The target is a CpXC domain-containing protein from an Armatimonadota bacterium: MSIEREYTLTCSCGRMFHADLYDSVNVTAEPELRASILARNLNVVECPRCHRQAYVDKPFLYHDMERELLLYIYPAACAPQEAGLRAEISRCVRRIPHQAALQRKKIDVVFGMDRLVALLSAQDAGTPRAERN

The starting binder is an antibody Fv: VH: EVQLVESGGGLVQPGGSLRLSCAASGFTYDFYISHWVRQAPGKGLEWVASINFDSSSKSYADSVKGRFTISADTSKNTAYLQMNSLRAEDTAVYYCARDDTYEAGGFYVRSNPFDYWGQGTLVTVSS VL: DIQMTQSPSSLSASVGDRVTITCRASQSISSSLAWYQQKPGKAPKLLIYSASNLQSGVPSRFSGSRSGTDFTLTISSLQPEDFATYYCQQAYNPEATFGQGTKVEIK

Backbone model:
């Protein structure tokens, strides 16, 4: 299931506001969210004062049940911490019930929206490939 | 390690003034919201004022508006509370606090409210 | 302004008891509520953020929950170090309103 949460944001212009952002996206249950990612509209906000618009580069989970794919999306700047992040993911997955179903999924890490969009675009071109860091 | 250290408290007569300082160290990011929270003896916590990192947004509790001014000097990593026209009911321990925030795409996301607190500084307003 | 109504103002309990403290917001604050523990002479310590998320280093006997504008802090088995005053705080707006506090005393 896709999960939204209300976040408190502060623009560089100083304006504070609230926005709903996705913490997890299930593109099998909500296919329109996959299209939003490809259109670069997911987790994009606009400051109500200065009209600055940007993708909020925060962690979220991308789940595609049909492709058996579970992607941990991290900020692009976190790429140097990849080994530590993968170790933490492995520990968390071992604590989840029904681990056999998770073992059939490809679990991977993606740094930044650009790399996620590239991965999804490759799927649509009929040349499936798992983007690695 | 992250530290917040308050200073500038003391004894002052009604109508007097004090300036509190909150020096921060060990933080690795330049974007934050600083807060002042006070606690009268034997009473609960009362939010007083907040300021964002570039001083572009300030807010005050109604009980202190017009008398207190919050400010920040990012070059010294220090926030200030200028307290004027002090009253007996302003007697309290004054804590500084800072949100746990992170920068994401030109926006600053508040993750943990008041994750960092100083030790407090006592202000006593008495004749 | 968002008002936080906390109850009870105090309670007495024995080690091992289950303790429940409640907080009600005067308007919707989503899940933007925090719980703090404060011991005499010390600064408050964050226990719970976003209504139910346990802060790093906080024992698992502490938990938080939400039902609409009603929020609950639960200590499943009270320990000697848990005798303190507890505050809720709305984190929705920068005007950070606190509840009046709940003092938990040893019976």
């Amino acid at each position: 299931m896709s999960i939204e949460r209300e976040y408190t944001l502060t623009c560089s212009c100083g304006r504070m506001f609230h926005a709903d952002l996705y913490d997890s996206v299930n593109v099998t249950a909500e296919p329109e969210l996959r299209a939003s990612i490809l259109a670069r509209n997911l987790n994009v906000v606009e400051c109500p004062r200065c009209h600055r618009q940007a993708y909020v580069d925060k962690p979220f989970l991308y789940h595609d049940m049909e492709r058996e794919l579970l992607l941990y999306i991290y900020p692009a700047a976190c790429a140097p911490q990849e080994a530590g992040l993968r170790a933490e993911i492995s520990r968390c997955v071992r604590r989840i019930p029904h681990q056999a179903a998770l073992q059939r999924k490809k679990i991977d890490v993606v740094f930044g929206m650009d790399r996620l969009v590239a991965l999804l675009s490759a799927q649509d071109a009929g040349t499936p490939r798992a983007e690695r860091n | 390690e992250v530290q917040l250290v308050e200073s500038g408290g003391g004894l002052v007569q009604p109508g007097g003034s004090l300036r509190l300082s909150c020096a921060a160290s060990g933080f690795t990011y330049d974007f934050y919201i600083s807060h002042w929270v006070r606690q009268a003896p034997g009473k609960g916590l009362e939010w007083v004022a907040s300021i964002n990192f570039d001083s572009s947004s300030k807010s005050y509790a109604d009980s202190v508006k017009g008398r207190f001014t919050i400010s920040a000097d990012t070059s010294k990593n220090t926030a200030y509370l200028q307290m004027n026209s002090l009253r007996a009911e302003d007697t309290a321990v004054y804590y500084c606090a800072r949100d746990d925030t992170y920068e994401a795409g030109g926006f600053y996301v508040r993750s943990n409210p008041f994750d960092y607190w100083g030790q407090g500084t006592l202000v006593t307003v008495s004749s | 302004d968002i008002q936080m109504t906390q109850s009870p103002s105090s309670l007495s309990a024995s080690v091992g008891d289950r303790v429940t403290i409640t907080c009600r917001a005067s308007q919707s604050i989503s899940s933007s509520l925090a719980w703090y523990q404060q011991k005499p002479g010390k600064a408050p310590k964050l226990l719970i953020y976003s209504a139910s998320n346990l802060q790093s280093g906080v024992p698992s006997r502490f938990s938080g929950s939400r039902s609409g504008t009603d929020f609950t802090l639960t200590i499943s088995s009270l320990q000697p170090e848990d005798f303190a005053t507890y505050y809720c705080q709305q984190a929705y707006n920068p005007e950070a309103t606190f509840g009046q506090g709940t003092k938990v005393e040893i019976k």

The site centres on the target's strands around Y7 to C11, M16 to H18 and R52 to Y55, plus the loop from V56 to K58. The heavy chain (HC) reaches it through CDR-H3, where F107 rests among target C11, F17, V45, R52 and A54, and the backbones of HC Y108 and R110 pair with target T10 and T8. The light chain (LC) meets target M16 and H18 through CDR-L3. Numbering is sequential along each chain.

All structures here, and all verdicts on whether a change strengthens, weakens or preserves binding, come from computation rather than measurement. Each design is built on and compared with the best so far, the template.

The first design combines HC I33A, HC F107H and LC S50T, and its predicted affinity decreases sharply. No reliable pose emerges. HC I33 has no steady contact in the template and LC S50 only grazes target R5, but HC F107 occupies a largely hydrophobic pocket. A smaller, more polar histidine probably suits it poorly, though the other changes may contribute.

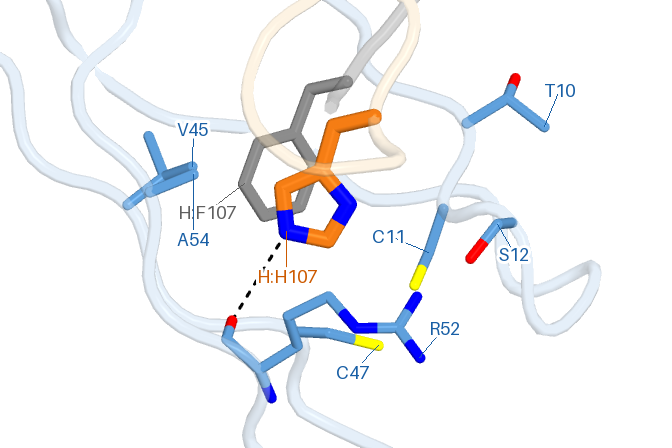
HC F107H near target C11, V45, R52 and A54, with the old side chain gray, the new one orange and the target blue. Only one of the repeated predictions is pictured each time, with dashes for its possible hydrogen bonds; only those that persist from model to model count as bonds in the text.

HC A104F with LC N93Y and P94S comes out behind in the prediction. In CDR-H3, HC A104 lies against target V56 and D57, while the bulkier phenylalanine trades V56 for A54 and Y55. In CDR-L3, LC Y93 picks up target M16 as position 94 loses it. HC Y29 also reaches target C78, yet these new contacts bring no net benefit.

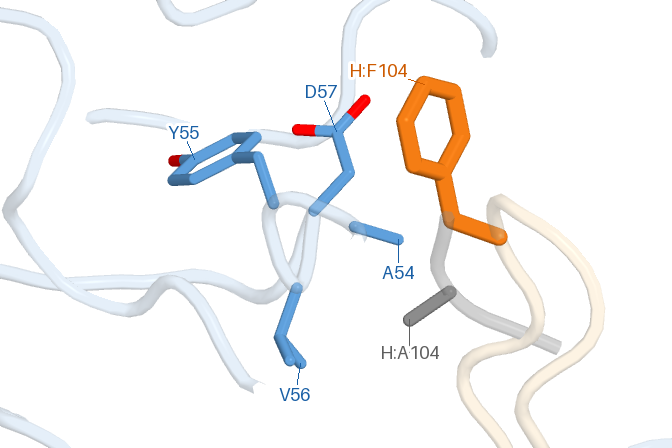
HC A104F beside target A54, Y55, V56 and D57.

On its own, LC N93Y is expected to hurt. The asparagine has no steady target contact, and the tyrosine variant cannot be placed with confidence, so the contacts do not explain the loss. This change could account for the previous result without either companion.

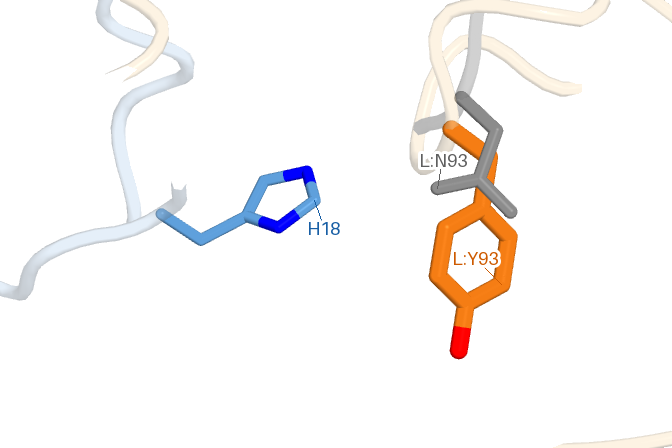
LC N93Y near target H18, with the variant laid onto the template's pose.

With HC G105P, predicted affinity increases. The glycine in CDR-H3 brushes target R52, A54, Y55 and D57, and proline keeps the light touch on all but D57. Nearby, HC F107 gains target Q53. Since proline adds little contact itself, I suspect it restricts a flexible loop to a shape that seats F107 well. This design becomes the template.

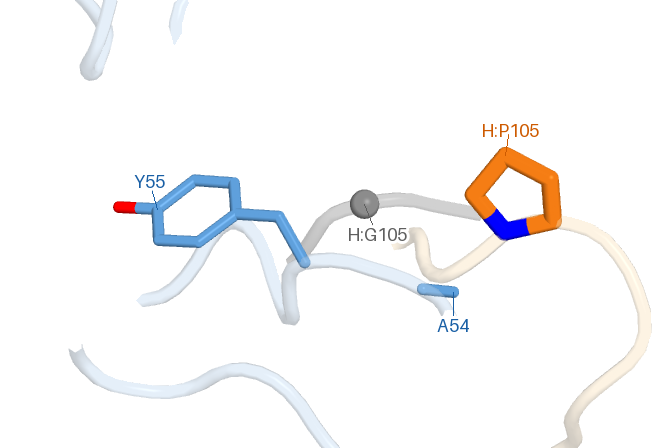
HC G105P beside target A54 and Y55, with the old binder laid onto the new pose.

Changing HC E103N, G106W and V109Y together gives a design that scores far below the template. Its pose is uncertain. In the template, the backbones of HC E103 and G106 hydrogen-bond to those of target D57 and S12, and HC V109 sits against target Y7, L9 and V56. Asparagine would remove a like-charge pairing with D57, but the large aromatics may crowd a loop that runs close along the target.

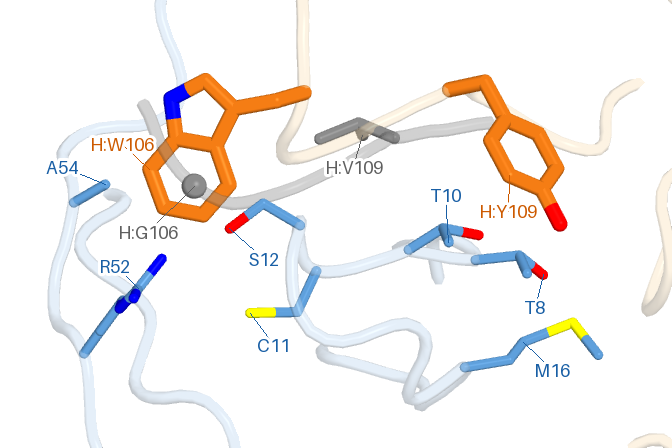
HC V109Y and G106W with target T8, T10, C11 and S12.

The combination of HC Y29E, HC S55T and LC N53I scores above the template. Position 29 in CDR-H1 has no steady contact before or after. In CDR-H2, HC T55 now meets target S12, and in CDR-L2, LC I53 exchanges a glancing contact with target E4 for packing against R5. The extra nonpolar surface may outweigh a contact that HC F107 loses with target L9, though no change can be credited individually. All three carry forward.

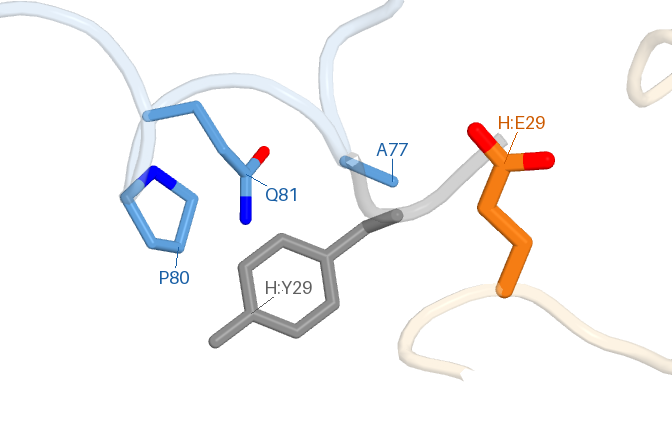
HC Y29E with target A77, P80 and Q81.

HC G106L, F107Y and R110S are together expected to hurt badly. The modelled complex is too uncertain to read. Leucine adds bulk where glycine bonds to the backbone of target S12, tyrosine brings a hydroxyl to the pocket around target C11, F17 and V45, and serine replaces the arginine that pairs with target T8. Any of these could unsettle CDR-H3.

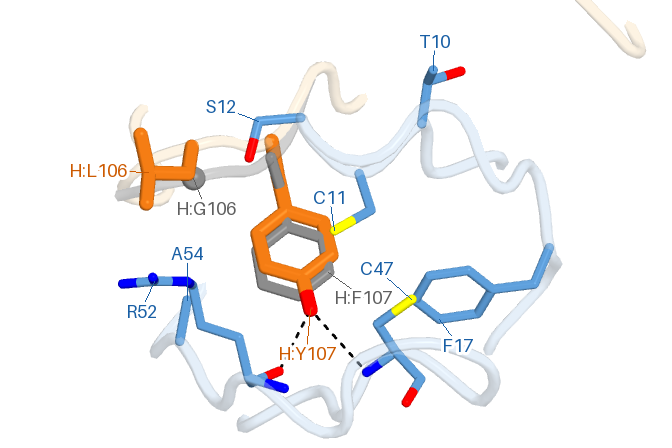
HC F107Y and G106L among target C11, S12, F17, C47 and R52.

Predicted affinity falls steeply for HC P105L with LC Y92V and N93T. There is no dependable pose to inspect. Leucine gives up the proline's backbone constraint beside target A54 and Y55. LC Y92 normally lies against target H18 and hydrogen-bonds through its backbone to T8 and H18, an arrangement valine may not support. LC N93 only skims target M16, and the loss cannot be pinned on one change.

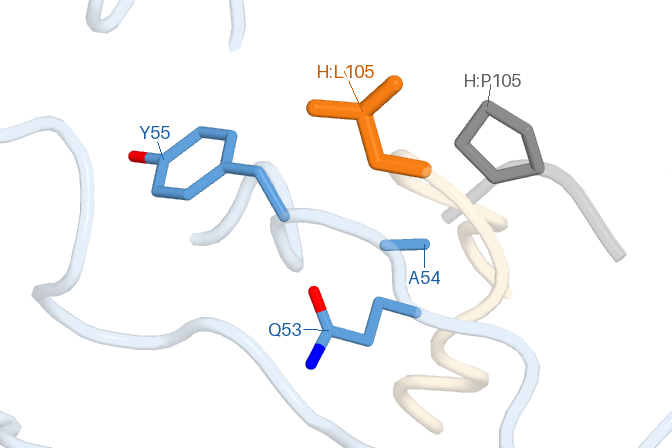
HC P105L near target Q53, A54 and Y55, with the variant laid onto the template's pose.

A design carrying HC A104L, HC V109L and LC I53D comes out far behind in the prediction. It too lacks a convincing pose. In the template, HC A104 and V109 both touch target V56, with V109 also on L9, so the leucines may compete for limited room. Aspartate could in principle pair with target R5, but it removes the nonpolar surface that LC I53 lays against that residue.

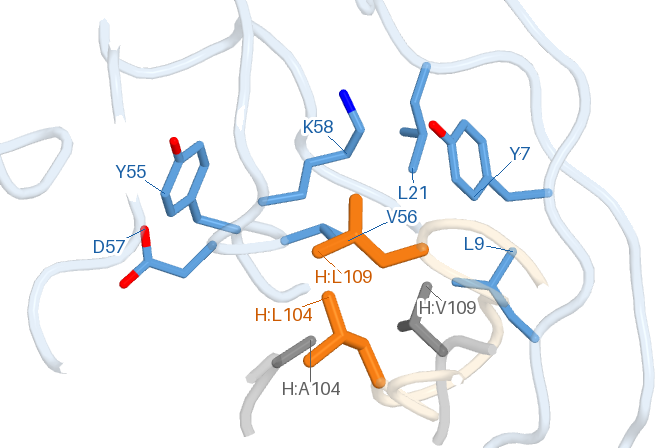
HC V109L and A104L near target Y7, L9 and V56, with the variant laid onto the template's pose.

For HC Y108E, HC P113V and LC S31K, predicted affinity increases greatly. HC E108 keeps the backbone hydrogen bond to target T10, so that pairing does not need the ring. HC V113 lightly touches target R5, and LC K31 in CDR-L1 forms a salt bridge with target D20 where serine had no steady contact. Elsewhere, HC F107 regains target L9, HC S111 meets target Y7, and HC N112 hydrogen-bonds to target T8. Removing the proline may let the end of CDR-H3 settle against the strand, but the gain belongs to the set, which becomes the template.

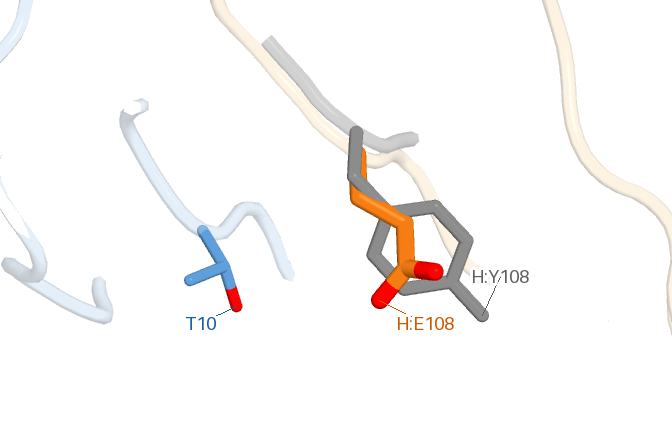
HC Y108E beside target T10.

HC F27W, HC V109D and LC Y92H together score far below this template. The variant finds no trustworthy pose. HC F27 in CDR-H1 has no steady target contact, and LC Y92 lies on target H18. My main suspect is the aspartate, which would put a charge where valine nestles against hydrophobic target Y7, L9 and V56.

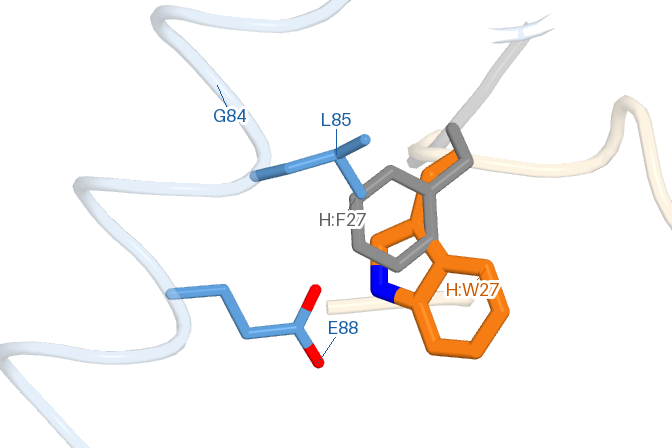
HC F27W with target G84, L85 and E88, the variant laid onto the template's pose.

Combining HC E108H with LC Y49I and Y92L is expected to hurt. HC H108 retains the backbone bond to target T10, and LC I49, a framework residue, stays against target R5. LC L92 still touches target H18 but loses its backbone hydrogen bonds to T8 and H18. That is the visible cost, and it suggests leucine positions CDR-L3 less well than a flat ring does.

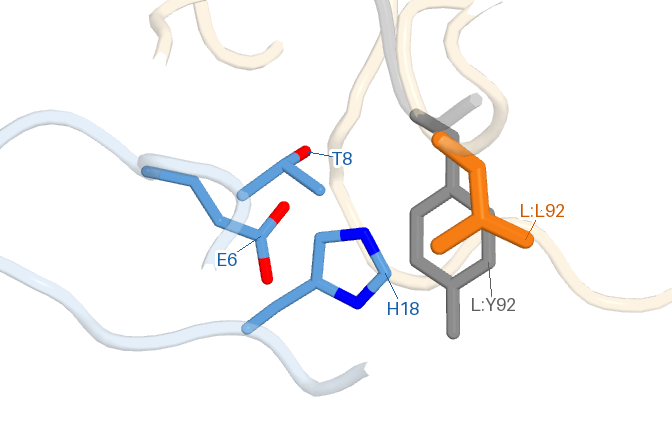
LC Y92L near target E6, T8 and H18.

LC Y92H alone leaves predicted affinity about the same. Histidine preserves the packing on target H18 and the backbone bonds to T8 and H18, and adds a hydrogen bond to target E6. Meanwhile LC K31 swaps its salt bridge with target D20 for a hydrogen bond to the backbone of target E4. The template stays, and the earlier loss with HC F27W and V109D now points more firmly to those changes.

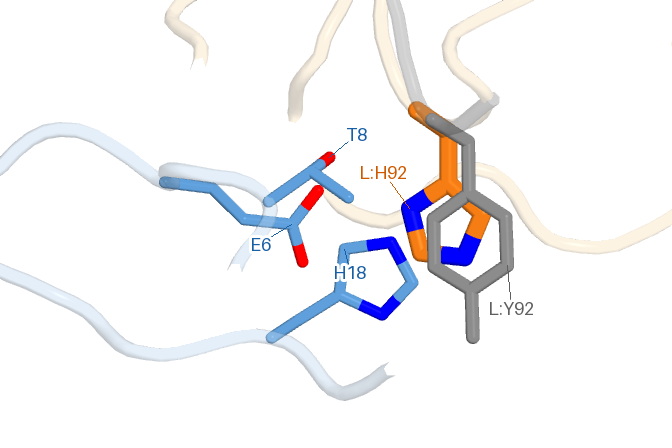
LC Y92H beside target E6, T8 and H18.

HC V113L scores level with the template. The longer side chain turns a marginal touch on target R5 into proper packing, but extra contact at this end of CDR-H3 apparently buys little. Valine is retained.

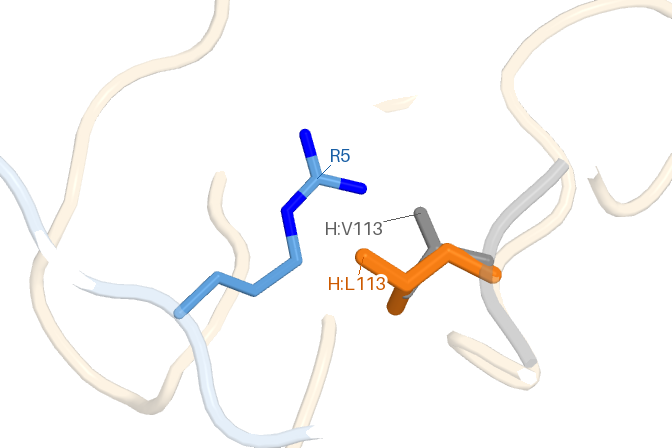
HC V113L next to target R5.

The set LC I29V, Y49F and P94T is expected neither to help nor to hurt. LC V29 grazes target E6 as isoleucine does, and LC F49 keeps the contact with target R5 without a hydroxyl. LC T94 loses the proline's contact with target T8, which therefore seems dispensable in this setting. None is carried forward.

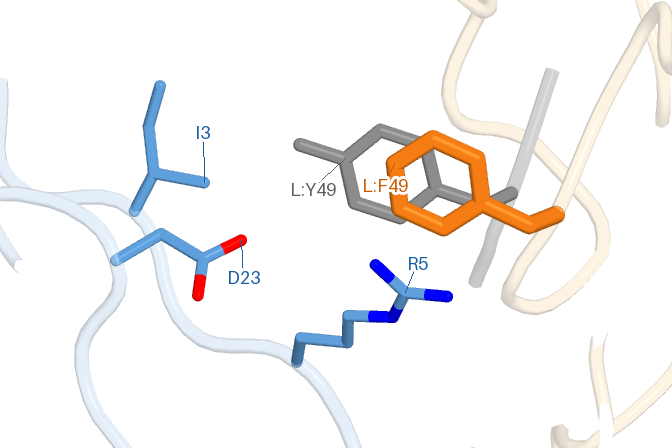
LC Y49F near target I3, R5 and D23.

With HC D30E, HC V109I and LC Y92F, the prediction is essentially unchanged, and so is the template. HC position 30 remains without steady contact. HC I109 meets the same target Y7, L9 and V56, perhaps because it shares valine's hydrophobic, β-branched shape, which suits an extended backbone. LC F92 keeps tyrosine's contacts with target T8 and H18, so the hydroxyl looks unnecessary.

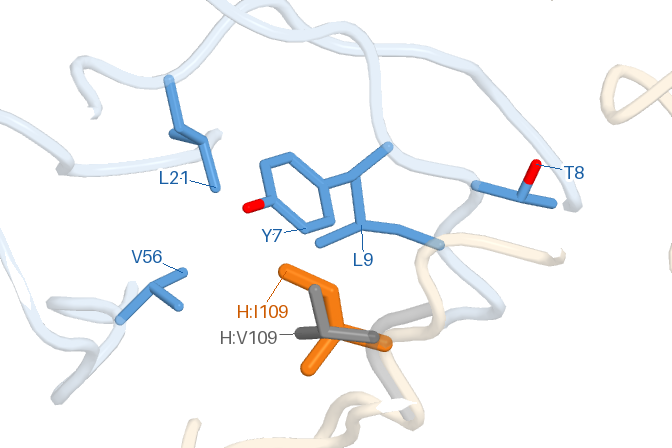
HC V109I against target Y7, L9 and V56.

HC F27S, HC S111G and LC Y49N come out about even in the prediction. HC position 27 still makes no steady contact, and HC G111 keeps only a faint touch on target Y7. LC N49 continues to meet target R5, suggesting that this framework position does not require an aromatic ring. The template stands.

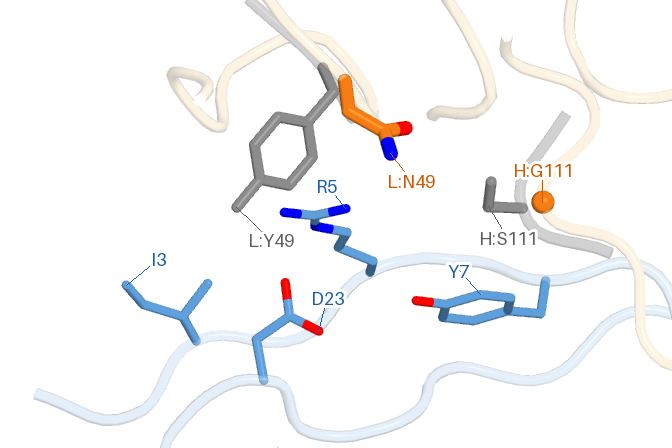
LC Y49N and HC S111G with target I3, R5, Y7 and D23.

The best design overall carries HC Y29E, S55T, G105P, Y108E and P113V with LC S31K and N53I. It scores far above the starting Fv, and its interface is modelled with confidence: VH: EVQLVESGGGLVQPGGSLRLSCAASGFTEDFYISHWVRQAPGKGLEWVASINFDTSSKSYADSVKGRFTISADTSKNTAYLQMNSLRAEDTAVYYCARDDTYEAPGFEVRSNVFDYWGQGTLVTVSS VL: DIQMTQSPSSLSASVGDRVTITCRASQSISKSLAWYQQKPGKAPKLLIYSASILQSGVPSRFSGSRSGTDFTLTISSLQPEDFATYYCQQAYNPEATFGQGTKVEIK

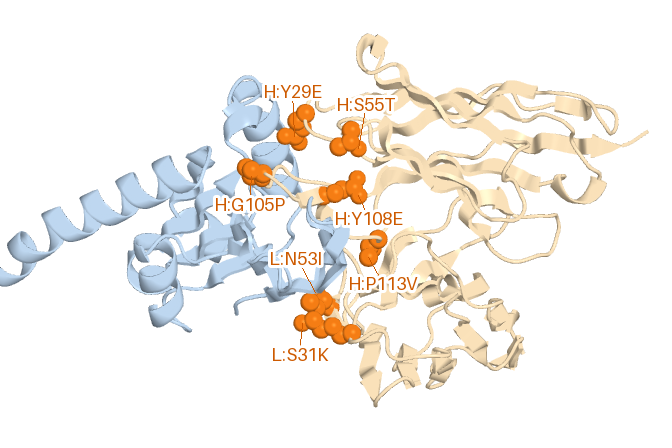
The final complex, with the target pale blue, the binder pale orange and the side chains that differ from the start as orange spheres.

Against this target, the predictions favor a CDR-H3 that follows the T8 to S12 segment closely, with backbone bonds from HC R110, E108 and G106, and another from HC E103 to target D57. They favor phenylalanine at HC 107, in the pocket around target L9, C11, F17, V45 and C47, and valine or isoleucine at HC 109, against target Y7, L9 and V56. Proline at HC 105 is the one change shown to help the prediction by itself. Glutamate at HC 108, valine at HC 113 and lysine at LC 31, facing target D20, are favored as a group, as are HC E29, HC T55 and LC I53. LC 92 appears to want a ring against target H18, whether tyrosine, phenylalanine or histidine, while LC 49 and 94 allow some variation.

The predictions argue against tyrosine at LC 93. They also discourage bulk at HC 104 and 106, polar rings at HC 107, tyrosine, leucine or aspartate at HC 109, and aliphatic side chains at LC 92, although those were seen only alongside other changes.